Student: The target is a cyclin-dependent kinase from Davidia involucrata: MERYRIDGILGDGGFAVVYQATDSITNKTVALKKISLEPDNEIPRNIMREALLLSDLQHENIVRLERVFVYEECIYLVLEYMAMDIRVHMVWKEDKYPGIIKKLLKQMLAGISYCHSQGVLHRDLKPENLLISTRTETLKIADFGFARAFVTPDMTLSPEVVTLGYRAKKHGHGHGHGTRIRHDTDTPTRDFSKK

The starting minibinder is: SEDIEEFVDAVLEILKDFAEKFGLDPPEIAEEMKEALESGNFEGFVKVLEKLLDKGDDPEFVEDIFDVIFRLLNLFFKYLEKQ

Predicted starting complex, target first:
Amino acid sequence: MERYRIDGILGDGGFAVVYQATDSITNKTVALKKISLEPDNEIPRNIMREALLLSDLQHENIVRLERVFVYEECIYLVLEYMAMDIRVHMVWKEDKYPGIIKKLLKQMLAGISYCHSQGVLHRDLKPENLLISTRTETLKIADFGFARAFVTPDMTLSPEVVTLGYRAKKHGHGHGHGTRIRHDTDTPTRDFSKK
Amino acid sequence: SEDIEEFVDAVLEILKDFAEKFGLDPPEIAEEMKEALESGNFEGFVKVLEKLLDKGDDPEFVEDIFDVIFRLLNLFFKYLEKQ
């Protein structure tokens, strides 16, 4: 927690608060998603699912989960910071050309296609979940709190890797989620996924 | 099947005013999306959306397609989960 300086509040979703913060090691702005732990220091199931899904999704059009840590009975997701969503961008775009919006929407389609190829459905696609960098003209899909792993008819299913639906390809029939064995190779403050 | 017929009817409804305004063919688009749903071909569905995005470039088209794309995506996810 001392690593991150809180600069403001980006949002309050009822079960979570999102802060804008500065990472003192990298000097980059990040988003800190803070959620209170349940009694017995258990992580809420939807937050565990979000963290696990994002930790394995790596695509230029998907918000990056950089770190997860626990501090003072709260879990924190350290997420890539983006200044605005596409709805705000459209309001502020008095001089933008239609080609920019189409470029961003094609990036959304690329991100969604990638999620599906990894066995993940976002399930909450709306403008507020599409984060934009106007400087780089890039879009990233955010807020995987309603996402789920799935199994399609053409997927090959392996029981030992059916955790939130991950292999780097389609999964077999009849199972939406599974248990993933994850190696903790990231820079951990704390790894909450070891169970 | 009844779910597929519901999906097609919803696609046609979403496209109704948009297609008339921009000279598109809703039955053709709906058939492509139906085939994608029946085969679970998500990549094929995404390609149909990309082709739809490429039908116009003016500001009025882009504003209208913005809403249409989200409605079609959410509709496809709804029916894909039923399959």

Where do they meet?

Tutor: Binder helices 3 and 4 lie against a largely hydrophobic target surface, including Ile86, Met90, Leu105, Leu109, Ile112 and Leu125, with Lys102, Lys106 and Arg123 around it. All structures and binding changes here are computed, not measured. Each round compares substitutions in the binder with the parent sequence, the best design so far.

Student: Binder Asp57 forms a salt bridge with target Lys102, and Glu81 rests against target Leu121. Does changing aspartate 57 to asparagine and glutamate 81 to arginine disrupt association?

Tutor: Yes, the predicted disruption is large. Asn57 makes only a hydrogen bond to that lysine, and Arg81 sits near the like charge of target Arg123. Either could contribute, and neither is kept.

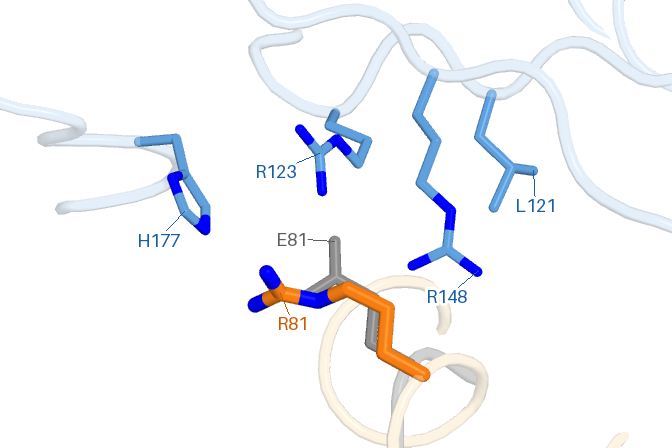
Glutamate 81 to arginine, with the old side chain gray, the new one orange, and target Leu121, Arg123, Arg148 and His177 blue. Each close-up shows one of several predicted models, with close polar atoms joined by dashes; some don't hold up in repeat predictions, and the text doesn't count them.

Student: The backbone of binder Gly56, in a loop, hydrogen-bonds to target Lys102. What happens to affinity with glycine 56 to lysine?

Tutor: Predicted affinity holds steady. The hydrogen bond survives, presumably because it needs no particular side chain. Glycine stays.

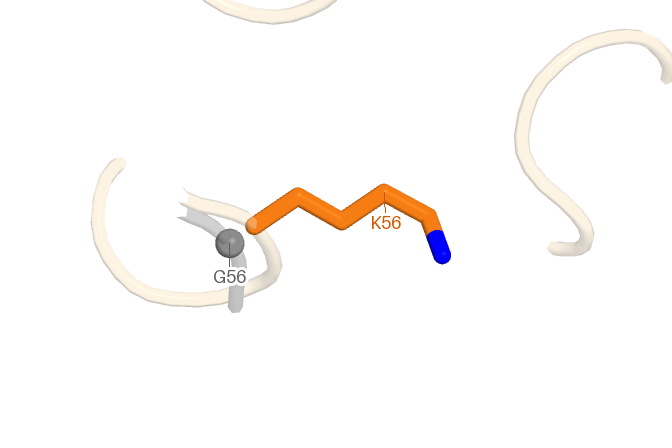
Glycine 56 to lysine, with no target residue close enough to draw.

Student: Back to binder Glu81, beside target Leu121. What does glutamate 81 to lysine do alone?

Tutor: It reduces predicted affinity. Lysine also puts a positive charge near target Arg123, so repulsion is a likely cost of both substitutions here. Glutamate stays.

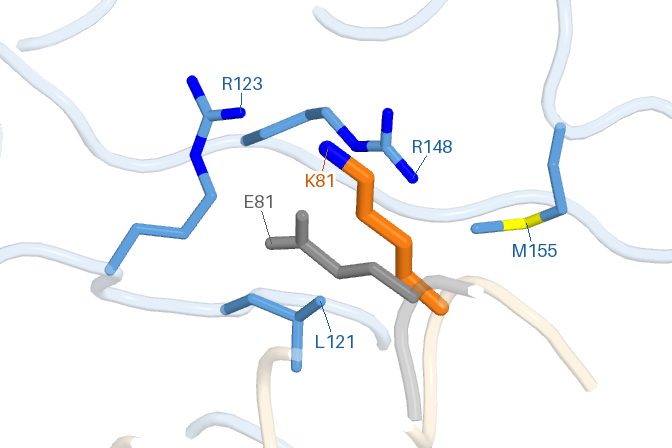
Glutamate 81 to lysine, with target Leu121, Arg123, Arg148 and Met155.

Student: Binder Phe70, on helix 4, contacts target Leu105, Met108, Leu125, Lys126, Pro127 and Leu130. Would phenylalanine 70 to isoleucine give me a better binder?

Tutor: Yes, a better one is predicted. Ile70 touches just target Met108 and Leu125, while binder Phe66 now reaches target Leu130 and binder Phe77 reaches target Arg123. The smaller hydrophobic side chain may let the helix settle more comfortably. Ile70 joins the parent sequence.

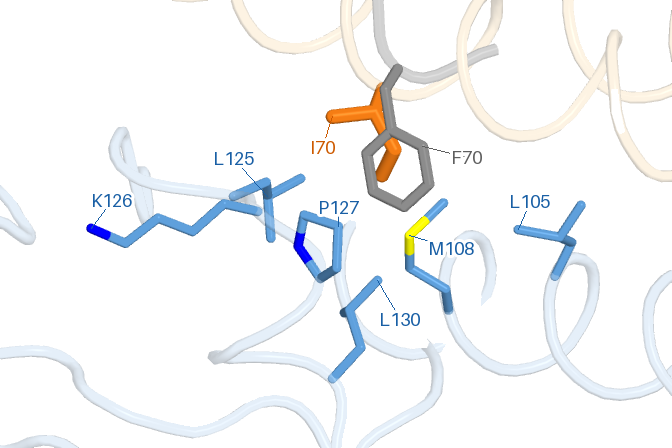
Phenylalanine 70 to isoleucine, with target Leu105, Met108, Leu125, Lys126, Pro127 and Leu130.

Student: On helix 3, binder Leu49 leans on target Leu109. Does leucine 49 to alanine bring stronger binding?

Tutor: No, predicted binding weakens greatly. Alanine still touches that leucine, but binder Phe77 loses target Arg123 and Leu125. Perhaps so small a side chain lets the helices shift. Leucine stays.

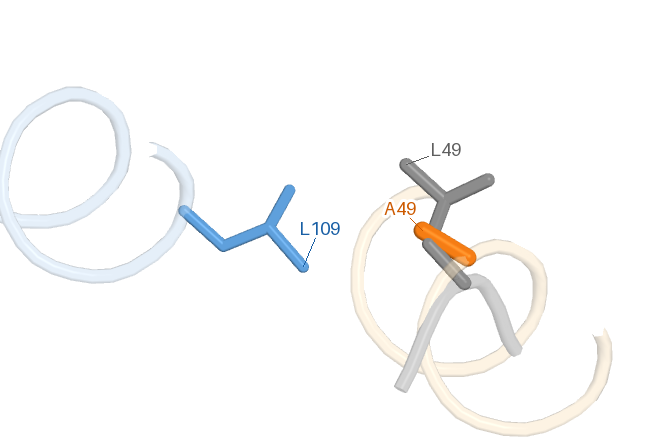
Leucine 49 to alanine, with target Leu109.

Student: Binder Phe76, on helix 4, has no consistent target contact. Does phenylalanine 76 to tyrosine disrupt association?

Tutor: No, predicted association is essentially unaffected. Tyrosine lies against target His116 and hydrogen-bonds to it, but such a bond may only replace one to water. The substitution is not kept.

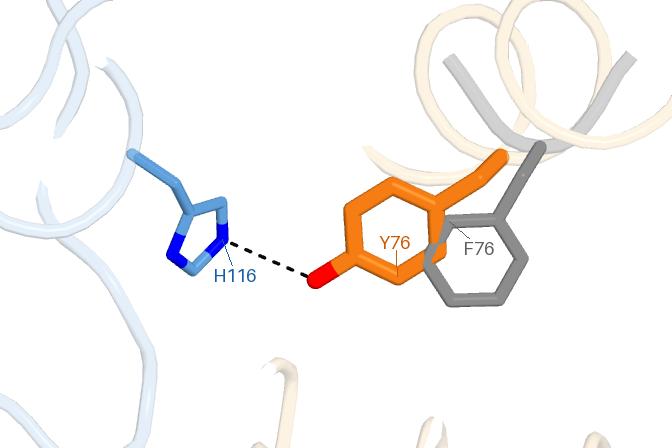
Phenylalanine 76 to tyrosine, with target His116.

Student: Binder Glu63, early in helix 4, grazes target Met90 and Glu94. What happens to affinity with glutamate 63 to histidine?

Tutor: It stays about level in the prediction. Histidine only brushes the methionine, so the position probably contributes little. The parent sequence stands.

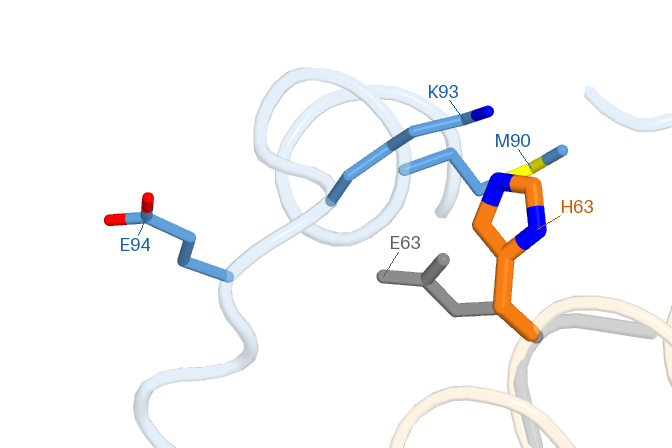
Glutamate 63 to histidine, with target Met90, Lys93 and Glu94.

Student: Binder Phe66 touches target Ile86, Met90, Leu105, Pro127 and Leu130, while Phe77 touches target Ile112, Leu121, Arg123 and Leu125. What do phenylalanine 66 to leucine and phenylalanine 77 to methionine do together?

Tutor: They raise predicted affinity. Leu66 retains target Ile86 and Met90, and Met77 retains target Ile112, Leu121 and Leu125. Binder Asp67 gains a salt bridge with target Arg87. Slimmer, more flexible side chains may seat helix 4 better, though neither can be credited alone. Both enter the parent sequence.

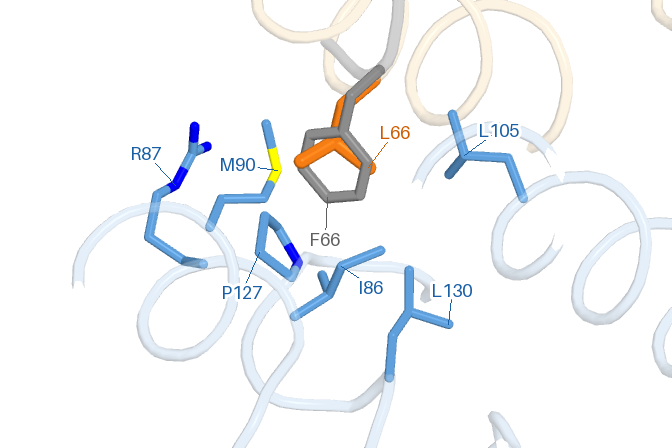
Phenylalanine 66 to leucine, with target Ile86, Arg87, Met90, Leu105, Pro127 and Leu130.

Student: With binder Leu66 against target Ile86 and Met90, would leucine 66 to aspartate give me a better binder?

Tutor: No, the prediction is far worse, and the binder cannot be placed reliably, so its contacts are unknown. Burying a charge against hydrophobic residues is probably too costly. Leucine stays.

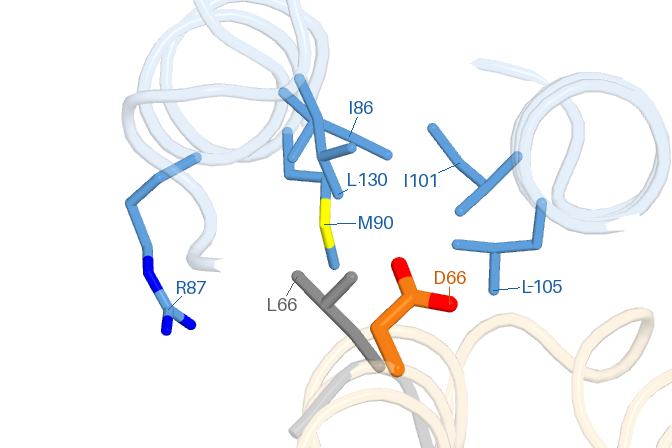
Leucine 66 to aspartate, laid onto the parent's pose, with target Ile86, Arg87, Met90, Ile101, Leu105 and Leu130.

Student: On helix 4, binder Val62 meets target Pro98, Ile101 and Lys102, and Leu80 skims target His116 and Leu121. Do valine 62 to leucine and leucine 80 to tyrosine strengthen binding?

Tutor: No, predicted binding matches the parent sequence. Leu62 keeps the same partners. Tyr80 hydrogen-bonds to target His116 and lies against it, Leu121 and Phe150. These edge contacts may be worth little, or the substitutions may offset each other. Neither is kept.

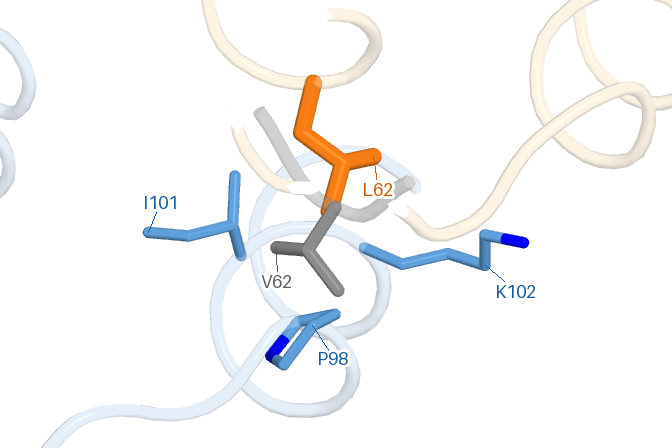
Valine 62 to leucine, with target Pro98, Ile101 and Lys102.

Student: Binder Leu73, on helix 4, nestles among target Met108, Leu109, Ile112 and Leu125. Does leucine 73 to isoleucine disrupt association?

Tutor: No, modelled association is about the same. Isoleucine keeps target Met108 and Leu125, and binder Val46 picks up target Leu109. Similar size and hydrophobicity seem sufficient. Leucine stays.

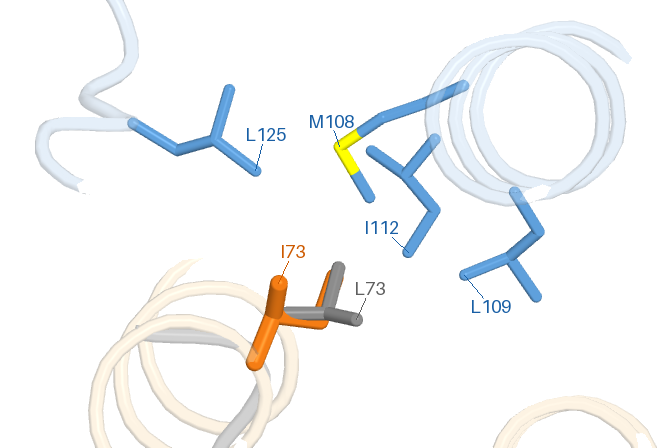
Leucine 73 to isoleucine, with target Met108, Leu109, Ile112 and Leu125.

Student: Binder Leu49 still contacts target Leu109, and Leu80 skims target His116 and Leu121. What happens with leucine 49 to asparagine plus leucine 80 to threonine?

Tutor: Predicted affinity holds steady. Asn49 keeps target Leu109, and Thr80 touches target Phe150. Asparagine is polar but close to leucine in shape, so size may matter most at 49, although the second substitution could mask a loss. Neither is carried forward.

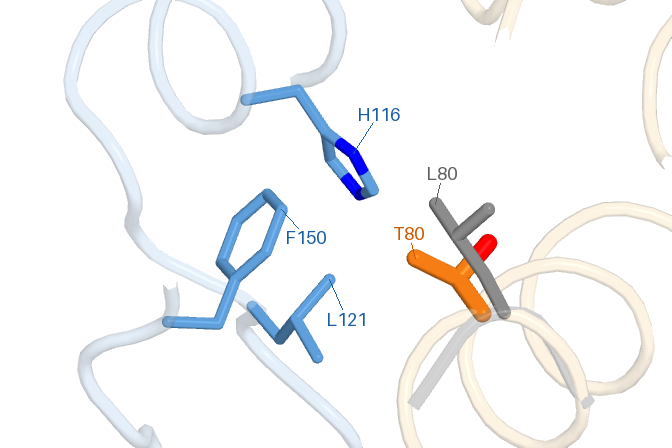
Leucine 80 to threonine, with target His116, Leu121 and Phe150.

Student: Binder Lys78, on helix 4, makes no lasting target contact. What does lysine 78 to arginine do to affinity?

Tutor: It leaves predicted affinity alone. Arginine preserves the charge and likewise finds no partner, so little change makes sense. Lysine stays.

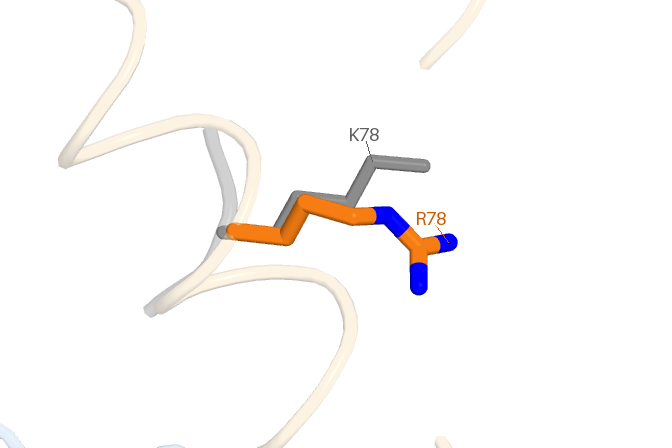
Lysine 78 to arginine, with no target residue close enough to draw.

Student: Returning to binder Leu49, against target Leu109, would leucine 49 to tyrosine give me a better binder?

Tutor: No, a much worse one is predicted. Tyrosine still touches that leucine, and the contacts don't explain the drop. Alongside alanine and asparagine, it suggests the space suits a medium-sized side chain. Leucine stays.

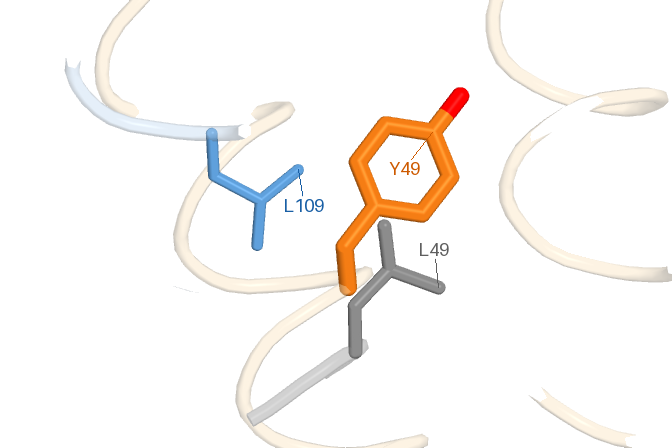
Leucine 49 to tyrosine, with target Leu109.

Student: On helix 3, binder Glu50 grazes target Leu109. Binder Leu53 touches target Lys102, Leu105 and Lys106, and its backbone hydrogen-bonds to Lys102. Do glutamate 50 to threonine and leucine 53 to arginine strengthen binding?

Tutor: No, predicted binding falls sharply. Thr50 still grazes target Leu109, and Arg53 still touches target Lys102 and Leu105. However, the backbone hydrogen bonds from binder positions 53 and 56 to target Lys102 vanish, as does the salt bridge from binder Asp54 to target Lys106. Losing an acid and adding a base beside these lysines could both hurt. Neither is kept.

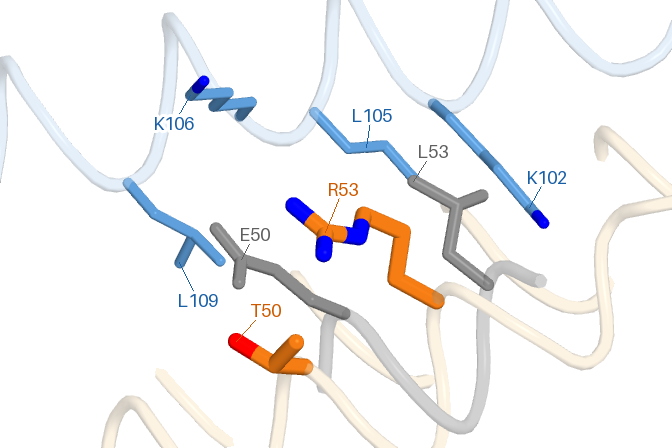
Leucine 53 to arginine and glutamate 50 to threonine, with target Lys102, Leu105, Lys106 and Leu109.

Student: Which design is best overall?

Tutor: The one carrying phenylalanine 66 to leucine, phenylalanine 70 to isoleucine and phenylalanine 77 to methionine. It is predicted to bind better than the start, with a confidently modelled interface: SEDIEEFVDAVLEILKDFAEKFGLDPPEIAEEMKEALESGNFEGFVKVLEKLLDKGDDPEFVEDILDVIIRLLNLFMKYLEKQ

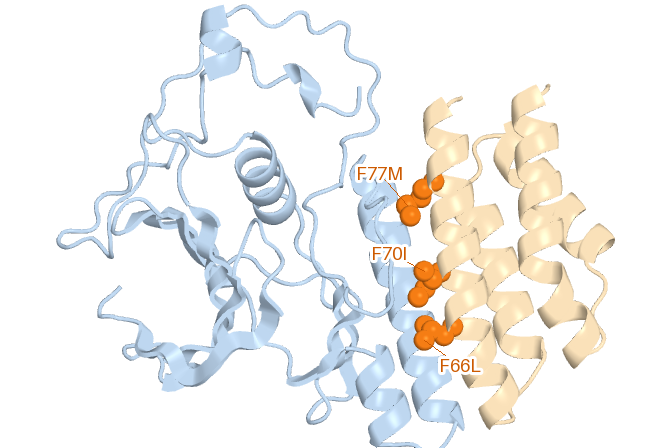
The final complex, with the target pale blue, the binder pale orange and the side chains that differ from the start as orange spheres.

Student: So what does this target want from a binder?

Tutor: The predictions favor a hydrophobic stripe of moderately sized side chains along helix 4. Binder Leu66 covers target Ile86 and Met90, while binder Ile70, Leu73 and Met77 gather around target Leu125. Isoleucine outperforms phenylalanine at 70, and leucine and methionine do so jointly at 66 and 77. On helix 3, they favor something leucine-sized at 49, against target Leu109, and keeping Leu53 against target Leu105.

Around that core, the favored design answers positive charges with acids: binder Asp54 and Asp57 meet target Lys102, Asp54 also meets target Lys106, Asp67 meets target Arg87, and Glu81 meets target Arg123. Extra hydrogen bonds to target His116 bring no clear predicted gain. The predictions argue against aspartate at binder position 66, a very small or bulky residue at 49, a positive charge at 81, and probably one at 53.